# Engineering a nanobody against an Aeromicrobium DUF3168 protein

The target, a DUF3168 domain-containing protein from Aeromicrobium: MTSLVAAVDFMIADLKELEYDGQPLRVTPRLEDVQPPCVWVALESIDHLSAVGEMTLRLFLIAPAMDEYRALKVLGPLLDQVLTVVSPTEATTVVGISPTNQLRDLAALRVTTTVVT

The starting binder, a nanobody (VHH): QVQLVESGGGLVQAGGSLRLSCAASGSGASNLDMGWYRQAPGKQRDFLAVITRSGSTTYADSVKGRFTISRDNAKNTAYLQMNSLKVEDTAVYYCAAAPPKYRSTIYWGQGTQVTVSS

Backbone model:
Amino acid sequence: MTSLVAAVDFMIADLKELEYDGQPLRVTPRLEDVQPPCVWVALESIDHLSAVGEMTLRLFLIAPAMDEYRALKVLGPLLDQVLTVVSPTEATTVVGISPTNQLRDLAALRVTTTVVT
Amino acid sequence: QVQLVESGGGLVQAGGSLRLSCAASGSGASNLDMGWYRQAPGKQRDFLAVITRSGSTTYADSVKGRFTISRDNAKNTAYLQMNSLKVEDTAVYYCAAAPPKYRSTIYWGQGTQVTVSS
């Protein structure tokens, strides 16, 4: 059964209903399609240790190119919106992301969540 | 629990159209995002489209422009309008539904056969 993939598809659909700065939030499963501000949904791992399948996803909330302090002003409200859709299973961390279609590292928040099937 | 029942499948000539329906019933049926998938023999189940409770839609690139997902919330029913059908669209079409956010269980229908003849 493909329930794990379907759960990701439905998560992306829900995330795309969110807005940032009056515009629909951009959401992509592909790093080469990142256009900040946006959310990149990445597969981290799949765990079949019990009768219940679990998939760990990392959602990268990515700010435009700017200094880290200004990036936090973008990322804070974005995180608030994302948390209406997902429930984190780990602490949210500040990271740098180097998308292949961007000239420099971008500030991001990494949100980790689990999808159960 | 939620039950999903697909209907509207059948035989159609290439270039033709079909409309599939998926009726949801049971506890929680009014609070679902709904979607369509398909599976050809020997292949993996492919995503086609999702419609959220609020009506937002997402489509696979392979069907964008030809297929349209819609819903009637009063009937807890999702529809897939399929136009300009091709032989390669031949598959079993499955309805899927997801309950509210956070650790969703995915419900699946039994599938309806769509056969496109040349």
């Amino acid at each position: 059964m493909t329930s794990l993939v379907a759960a990701v598809d439905f998560m992306i659909a829900d995330l795309k209903e969110l807005e940032y700065d009056g515009q629909p939030l951009r959401v992509t499963p592909r790093l080469e399609d990142v256009q900040p501000p946006c959310v990149w949904v990445a597969l981290e791992s799949i765990d079949h240790l019990s009768a219940v399948g679990e998939m760990t996803l990392r959602l990268f909330l990515i700010a435009p190119a700017m200094d880290e302090y200004r990036a936090l002003k973008v990322l804070g409200p974005l995180l608030d919106q994302v948390l209406t859709v997902v429930s984190p299973t780990e602490a949210t961390t500040v990271v740098g992301i180097s998308p292949t279609n961007q000239l420099r590292d971008l500030a991001a928040l990494r949100v980790t969540t689990t999808v159960v099937t | 629990q939620v039950q999903l029942v697909e209907s509207g499948g059948g035989l159609v000539q290439a270039g033709g159209s079909l409309r599939l329906s998926c009726a949801a019933s049971g506890s929680g049926a009014s609070n679902l995002d709904m979607g369509w998938y398909r599976q050809a023999p020997g292949k993996q189940r492919d995503f086609l489209a999702v419609i959220t409770r609020s009506g937002s839609t997402t489509y696979a690139d392979s069907v964008k422009g030809r297929f349209t997902i819609s819903r009637d919330n009063a009937k807890n029913t999702a529809y897939l309008q399929m136009n300009s059908l091709k032989v390669e669209d031949t598959a079993v079409y499955y309805c899927a539904a997801a309950p509210p956010k956070y650790r969703s269980t995915i419900y699946w229908g039994q599938g309806t056969q769509v056969t496109v003849s040349s």

The site consists mainly of the target's N-terminal helix, from Ser3 to Glu17, together with Thr84 and Val85 on another helix and the strand from Val115 to Thr117. The nanobody meets it with all three binding loops (CDR1, CDR2 and CDR3) and part of its framework. Residues are numbered sequentially along each chain, without an antibody numbering scheme.

Every structure and binding outcome here is a computer prediction, not a measurement. Each candidate is made from the best design so far and compared with it.

## The loops around the N-terminal helix

The first candidate carries Y102M in CDR3, where Tyr102 rests against the target's Val86 and Ser87. When binding is evaluated, the change is predicted neither to help nor to hurt. Met102 lies against the target's Met11 and Val115 instead, perhaps trading one patch for another of similar worth. The starting design is kept.

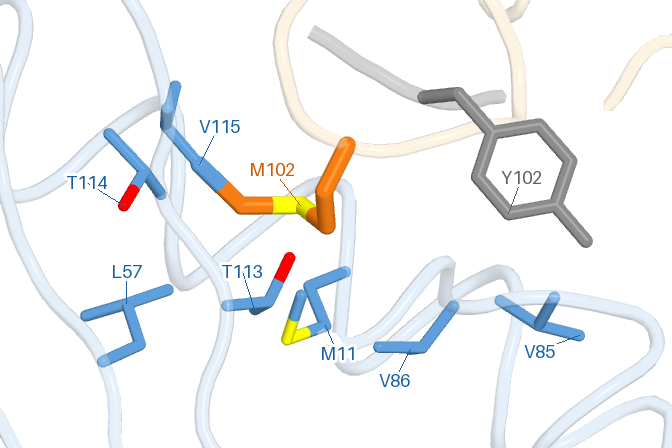
Y102M is shown near target Met11, Val85, Val86 and Val115, with the old side chain gray, the new one orange and target residues blue. Here and below, any dashes link polar atoms that lie close in one sampled model; the text follows the consensus of the predictions, so the two can differ.

The next pairs D33S in CDR1 with K101R in CDR3. Asp33 touches target Phe10 and sits near the like charge of target Asp14, while Lys101 leans on target Val85. If you make both changes, predicted binding goes down. The model cannot place this binder reliably, so there are no contacts to show which change is responsible.

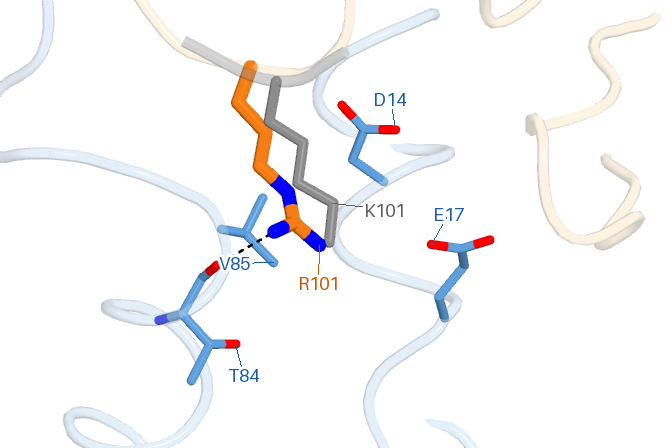
K101R is shown with target Asp14, Glu17, Thr84 and Val85.

In CDR2, S54V removes a hydroxyl that hydrogen bonds to target Glu17. The prediction flags the change as possibly neutral for affinity. Val54 only grazes Glu17, while the binder's Arg103 gains contact with target Phe10 and a salt bridge to Asp14. Either the lost bond matters little or these gains offset it. Ser54 stays.

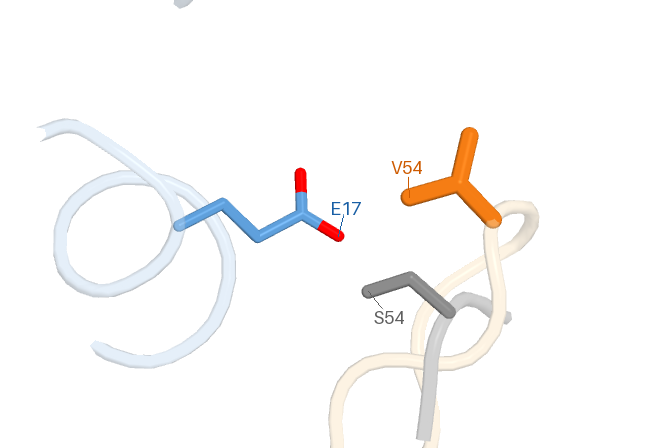
S54V is shown beside target Glu17.

S56Y and T58F put two aromatic rings into CDR2. Ser56 touches and hydrogen bonds to target Glu17, whereas Thr58 scarcely reaches target Ala13 and Lys16. Evaluated together, the changes neither help nor hurt computed binding, and neither is kept. Both rings lie against Lys16, and Tyr56 still touches Glu17 without the hydrogen bond. Elsewhere, binder Thr52 loses its packing against Glu17, and binder Arg103 forms a salt bridge with target Glu54. The gains and losses appear to cancel.

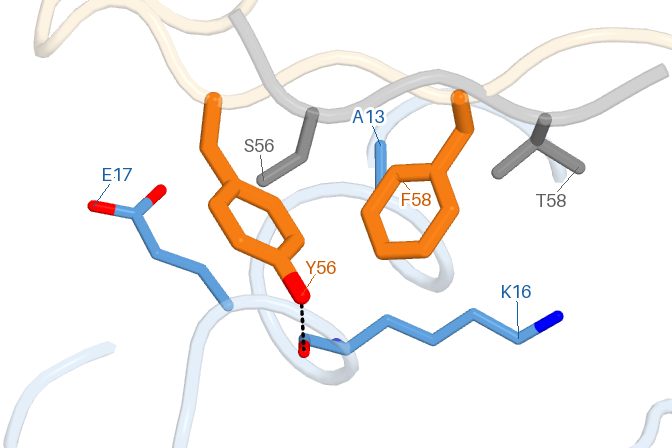
S56Y and T58F are shown with target Ala13, Lys16 and Glu17.

K101L and Y102L replace the CDR3 residues that touch the target from Val85 to Ser87. If you make this pair, predicted binding stays put. Leu101 keeps the Val85 contact, and Leu102 moves to target Ala7 and Met11. As with methionine, a hydrophobic residue at 102 seems to find new partners without a net benefit. The starting design remains the best so far.

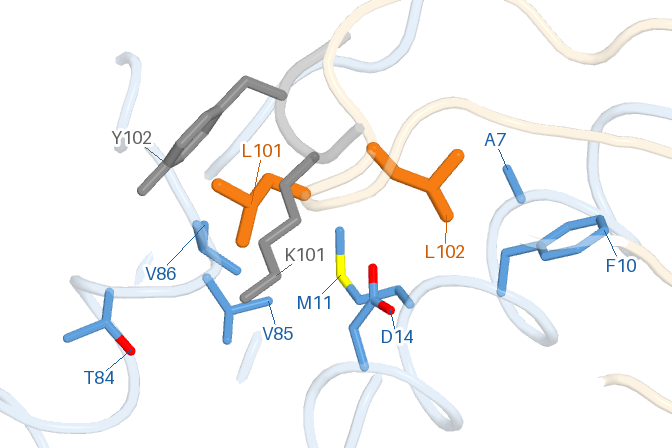
K101L and Y102L are shown near target Ala7, Met11, Val85 and Val86.

## The surface from Phe10 to Lys16

D33V and G35R both alter CDR1 beside target Phe10, which Asp33 rests against and Gly35 only brushes. The prediction flags a possible large loss of affinity, and no dependable binding arrangement emerges. A plausible cause is that arginine cannot fit where glycine has no side chain at all, although the two changes are not tested separately.

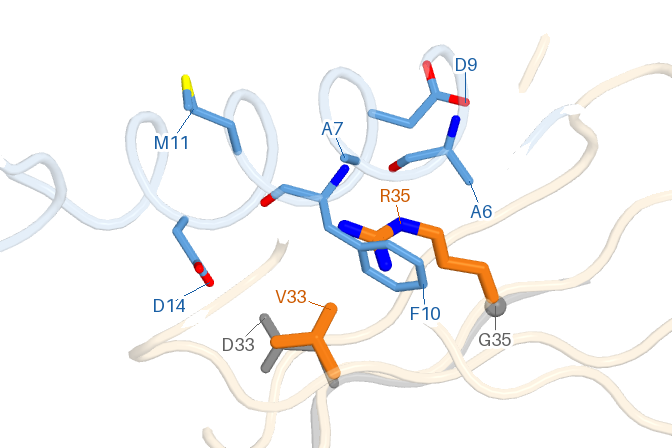
The D33V and G35R variant is laid onto the earlier design's pose, near target Ala6, Asp9, Phe10 and Asp14.

R103Y and I106V come together in CDR3. Arg103 touches target Val116, and Ile106 spans target Ser3, Ala6, Ala7 and Phe10. On evaluation, the pair helps predicted binding, and this candidate becomes the best design so far. Tyr103 settles against the target's Phe10, Met11, Asp14 and Val85 and hydrogen bonds to Asp14, while the smaller Val106 retains Ala6 and Ala7. Tyrosine probably suits this mixed surface by offering a ring to the nonpolar side chains and a hydroxyl to the carboxylate, though this candidate alone cannot divide the credit.

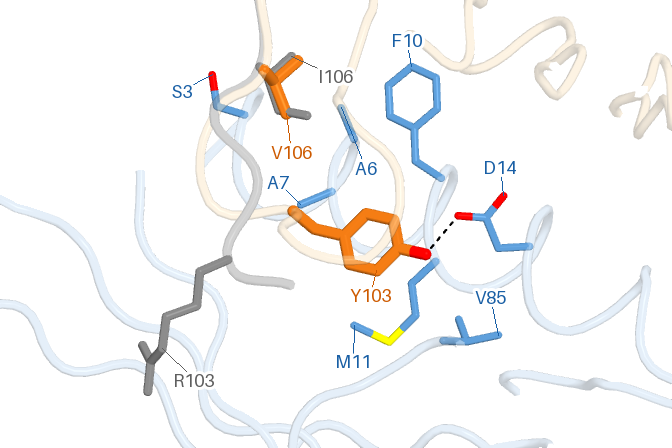
R103Y and I106V are shown with target Ala6, Ala7, Phe10, Met11, Asp14 and Val85.

T58D places a negative charge in CDR2, where threonine makes only glancing contact with target Ala13 and Lys16. If you make this change, predicted binding goes up. Asp58 forms a salt bridge with Lys16. Farther away, binder Lys101 gains contact with target Thr84, and binder Val106 loses target Ala6. Since phenylalanine at 58 brings no gain alongside S56Y, charge pairing is the likely advantage. T58D joins R103Y and I106V in the best design so far.

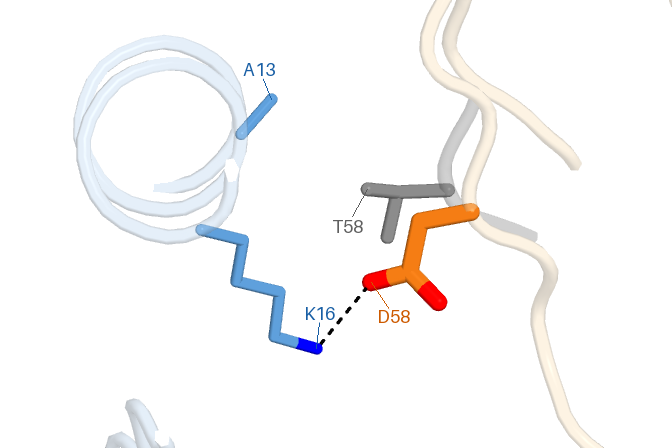
T58D is shown with target Ala13 and Lys16.

## The C-terminal strand and Glu17

D33S now returns with S104R. Asp33 still sits by target Phe10 and Asp14, and Ser104 in CDR3 hydrogen bonds to the backbone of target Val116. The model flags a possible loss of affinity. Ser33 keeps the Phe10 contact, but Arg104 merely skims target Val116 and Thr117 without the hydrogen bond. Despite some new packing elsewhere, binder Lys101 loses a backbone hydrogen bond to Asp14, and Tyr103 loses contact with target Val115. Any relief of charge repulsion at 33 seems outweighed, and the pair is dropped.

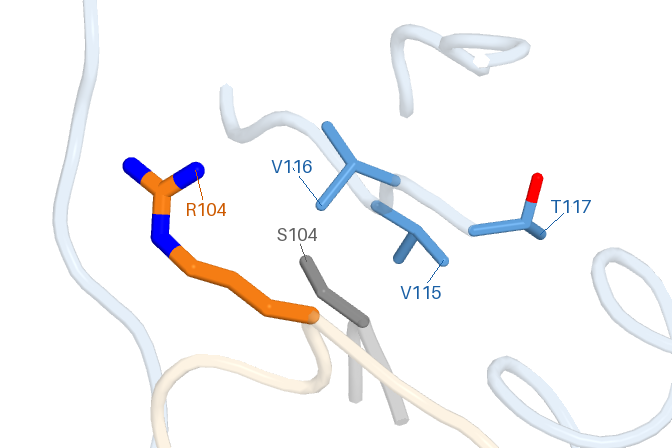
S104R is shown beside target Val115, Val116 and Thr117.

Another candidate combines S104R with T105N, replacing the same strand-bound serine and a threonine that has no consistent target contact. When evaluated, the pair hurts predicted binding. Arg104 rests on target Val116 without bonding to its backbone, Asn105 hardly reaches it, and binder Lys101 loses both its bond to Asp14 and its contact with Val85. Both candidates containing Arg104 fare worse, which suggests that a short hydrogen-bonding side chain fits this strand better.

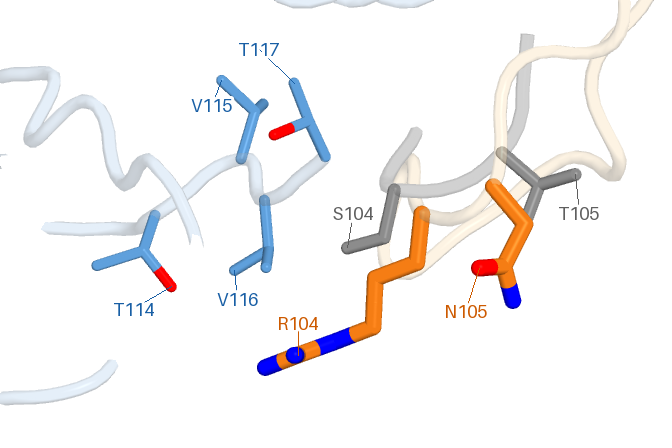
S104R and T105N are shown with target Thr114, Val115, Val116 and Thr117.

S56G removes a CDR2 side chain that touches and hydrogen bonds to target Glu17. If you make this change, modelled binding goes down. Gly56 still bonds to Glu17 through its backbone but no longer packs against it, and binder Tyr103 exchanges target Val115 for Ala7. Because tyrosine at 56 is tolerated alongside T58F without the hydrogen bond, the likelier cost is lost packing or glycine's extra flexibility.

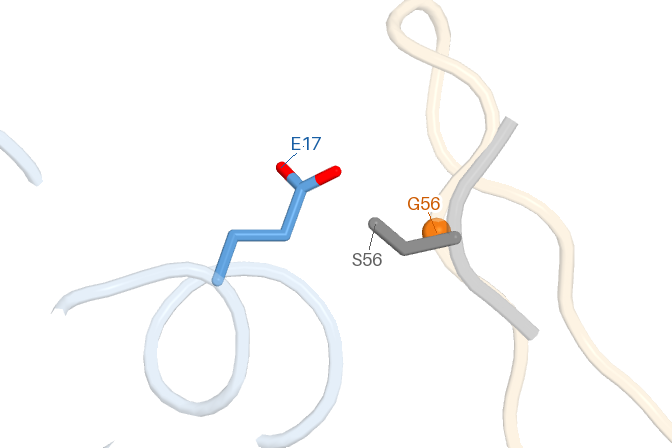
S56G is shown beside target Glu17.

T52H alters another CDR2 residue, a threonine that lies against target Ala13 and Glu17 and hydrogen bonds to the latter. The prediction flags a possible steep fall in affinity. The model finds no convincing placement for the binder, so the cause is uncertain, but histidine's ring may be too bulky this close to the helix. Thr52 stays.

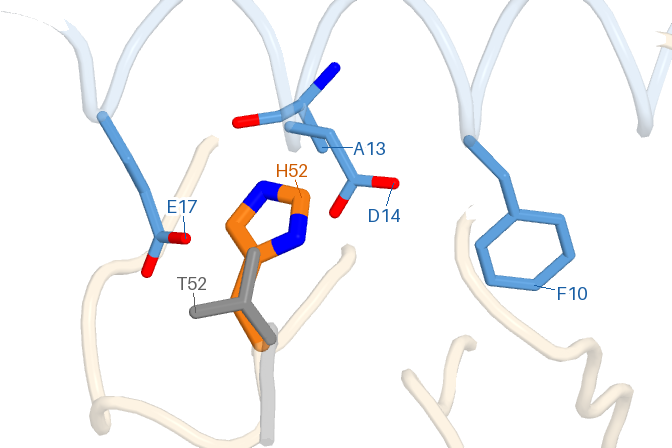
The T52H variant is laid onto the earlier design's pose, with target Phe10, Ala13, Asp14 and Glu17.

## CDR3 against the helix face

Y103R restores the starting residue at a position where tyrosine now touches the target's Phe10, Met11, Asp14 and Val115 and hydrogen bonds to Asp14. Evaluated alone, the change hurts predicted binding severely. Arg103 retains only Val115, binder Phe47 leaves target Asp9, and Ser104 loses its bond to the target strand. This candidate isolates the value of Tyr103, whose ring probably anchors CDR3 on the helix and steadies other contacts.

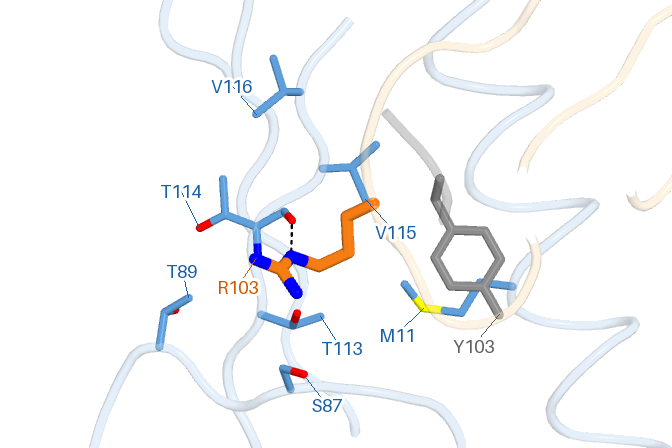
Y103R is shown near target Met11, Ser87, Val115 and Val116.

S54N and V106Q introduce two amides, replacing the serine bonded to target Glu17 and the valine resting on target Ala7. If you make both, predicted binding goes down sharply. Asn54 preserves the Glu17 bond, while Gln106 leaves Ala7 and bonds to the backbone of target Ser3. Binder Lys101 loses its hold on Asp14 and Thr84, and Tyr103 loses Val115. Since position 54 tolerates valine, suspicion falls on the longer, polar Gln106, which may pull CDR3 out of place.

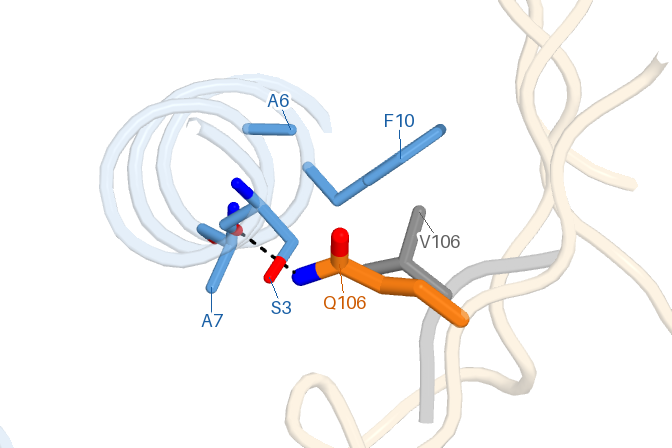
V106Q is shown with target Ser3, Ala6, Ala7 and Phe10.

D33R and Y103D alter the charges around target Phe10 and Asp14, which both Asp33 and Tyr103 adjoin. The model flags a possible large loss of affinity. Arg33 keeps Phe10 and gains a salt bridge to Asp14, but Asp103 makes no lasting target contact, and binder Lys101 loses its backbone bond. Aspartate lacks the ring and may be repelled by Asp14, a cost that the new salt bridge apparently cannot repay.

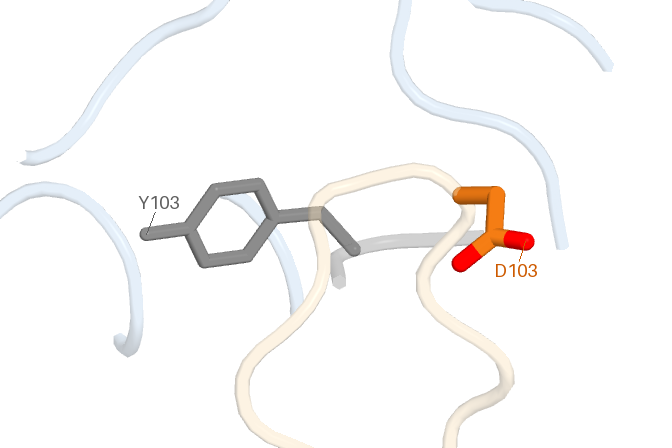
Y103D is shown with the old binder laid onto the new pose and no target residue near enough to draw.

V106R puts a long, charged side chain where valine meets target Ala7. On evaluation, the change greatly hurts predicted binding, and the model gives no trustworthy complex to inspect. Taken with the glutamine candidate, this suggests that the surface around Ala7 prefers a compact hydrophobic partner such as valine or isoleucine.

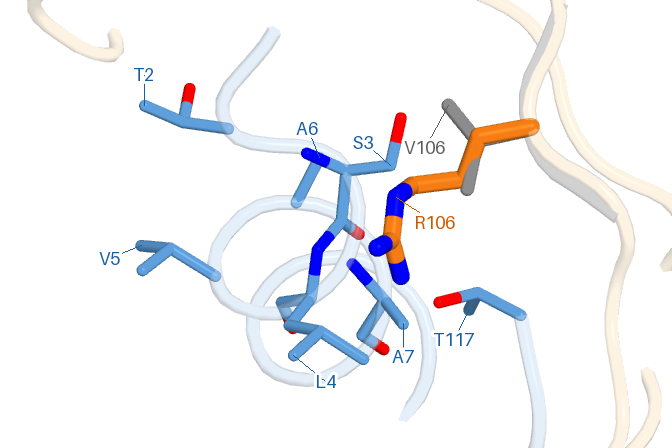
The V106R variant is laid onto the earlier design's pose, near target Ser3, Ala6, Ala7 and Thr117.

A97V and Y103N both lie in CDR3, where Ala97 lightly touches target Phe10 and Tyr103 covers the patch around Phe10, Met11 and Asp14. If you make these changes, predicted binding falls a long way. Val97 still scarcely reaches Phe10, and Asn103 has no steady partner. Binder Val106 gains Ala6 and Phe10, but Lys101 loses its bond to Asp14. Val97 may contribute, yet the other replacements of Tyr103 point to the missing ring as the likelier cause.

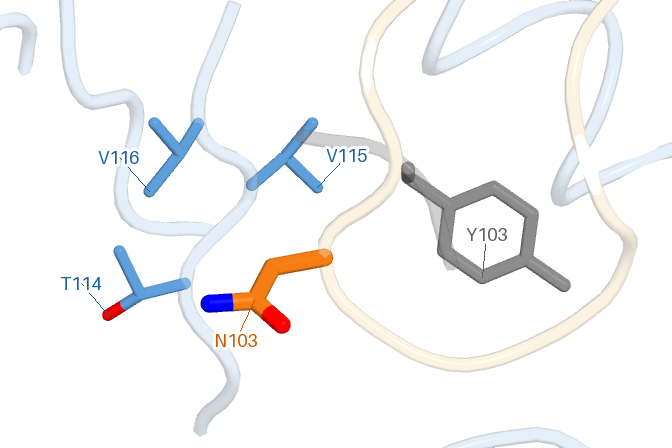
Y103N is shown with the old binder laid onto the new pose, near target Thr114, Val115 and Val116.

## The interface as a whole

The best design overall carries T58D, R103Y and I106V: QVQLVESGGGLVQAGGSLRLSCAASGSGASNLDMGWYRQAPGKQRDFLAVITRSGSTDYADSVKGRFTISRDNAKNTAYLQMNSLKVEDTAVYYCAAAPPKYYSTVYWGQGTQVTVSS

It is predicted to bind far better than the starting nanobody, with moderate confidence in the modelled interface.

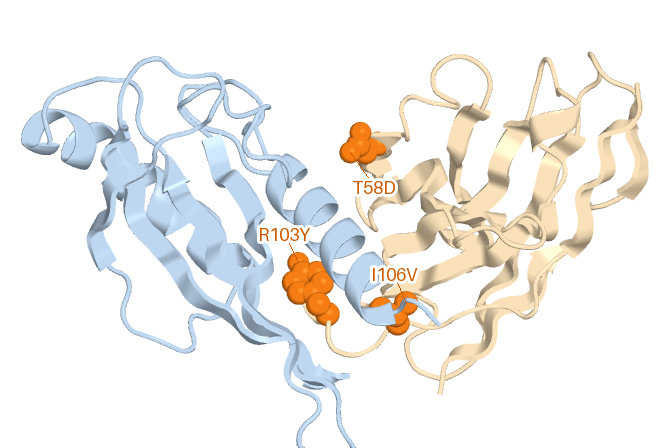
The whole final complex is shown with the target pale blue, the binder pale orange and the side chains changed by T58D, R103Y and I106V as orange spheres.

The predictions favor a binder that covers the nonpolar face of the target's N-terminal helix and pairs with the charged residues beside it. The clearest preferences are tyrosine at binder position 103, against target Phe10, Met11 and Asp14, and aspartate at 58, opposite target Lys16. They also favor small hydroxyl-bearing residues at 52 and 56 beside Glu17, a compact hydrophobic residue at 106 over Ala7, and probably serine at 104 for the Val116 backbone. The binder's Tyr37, Phe47, Val50, Ala96, Ala98 and Trp108 line the helix too, but no candidate tests them.

Binder positions 54, 101 and 102 appear more tolerant, at least in the starting design. The predictions argue against replacing Tyr103, placing histidine at 52 or glycine at 56, and putting long polar or charged side chains at 106. Paired changes cast similar doubt on arginine at 35 and 104. Even the apparent repulsion between binder Asp33 and target Asp14 offers no easy gain, since every candidate that removes it, always alongside another change, is predicted to bind less well.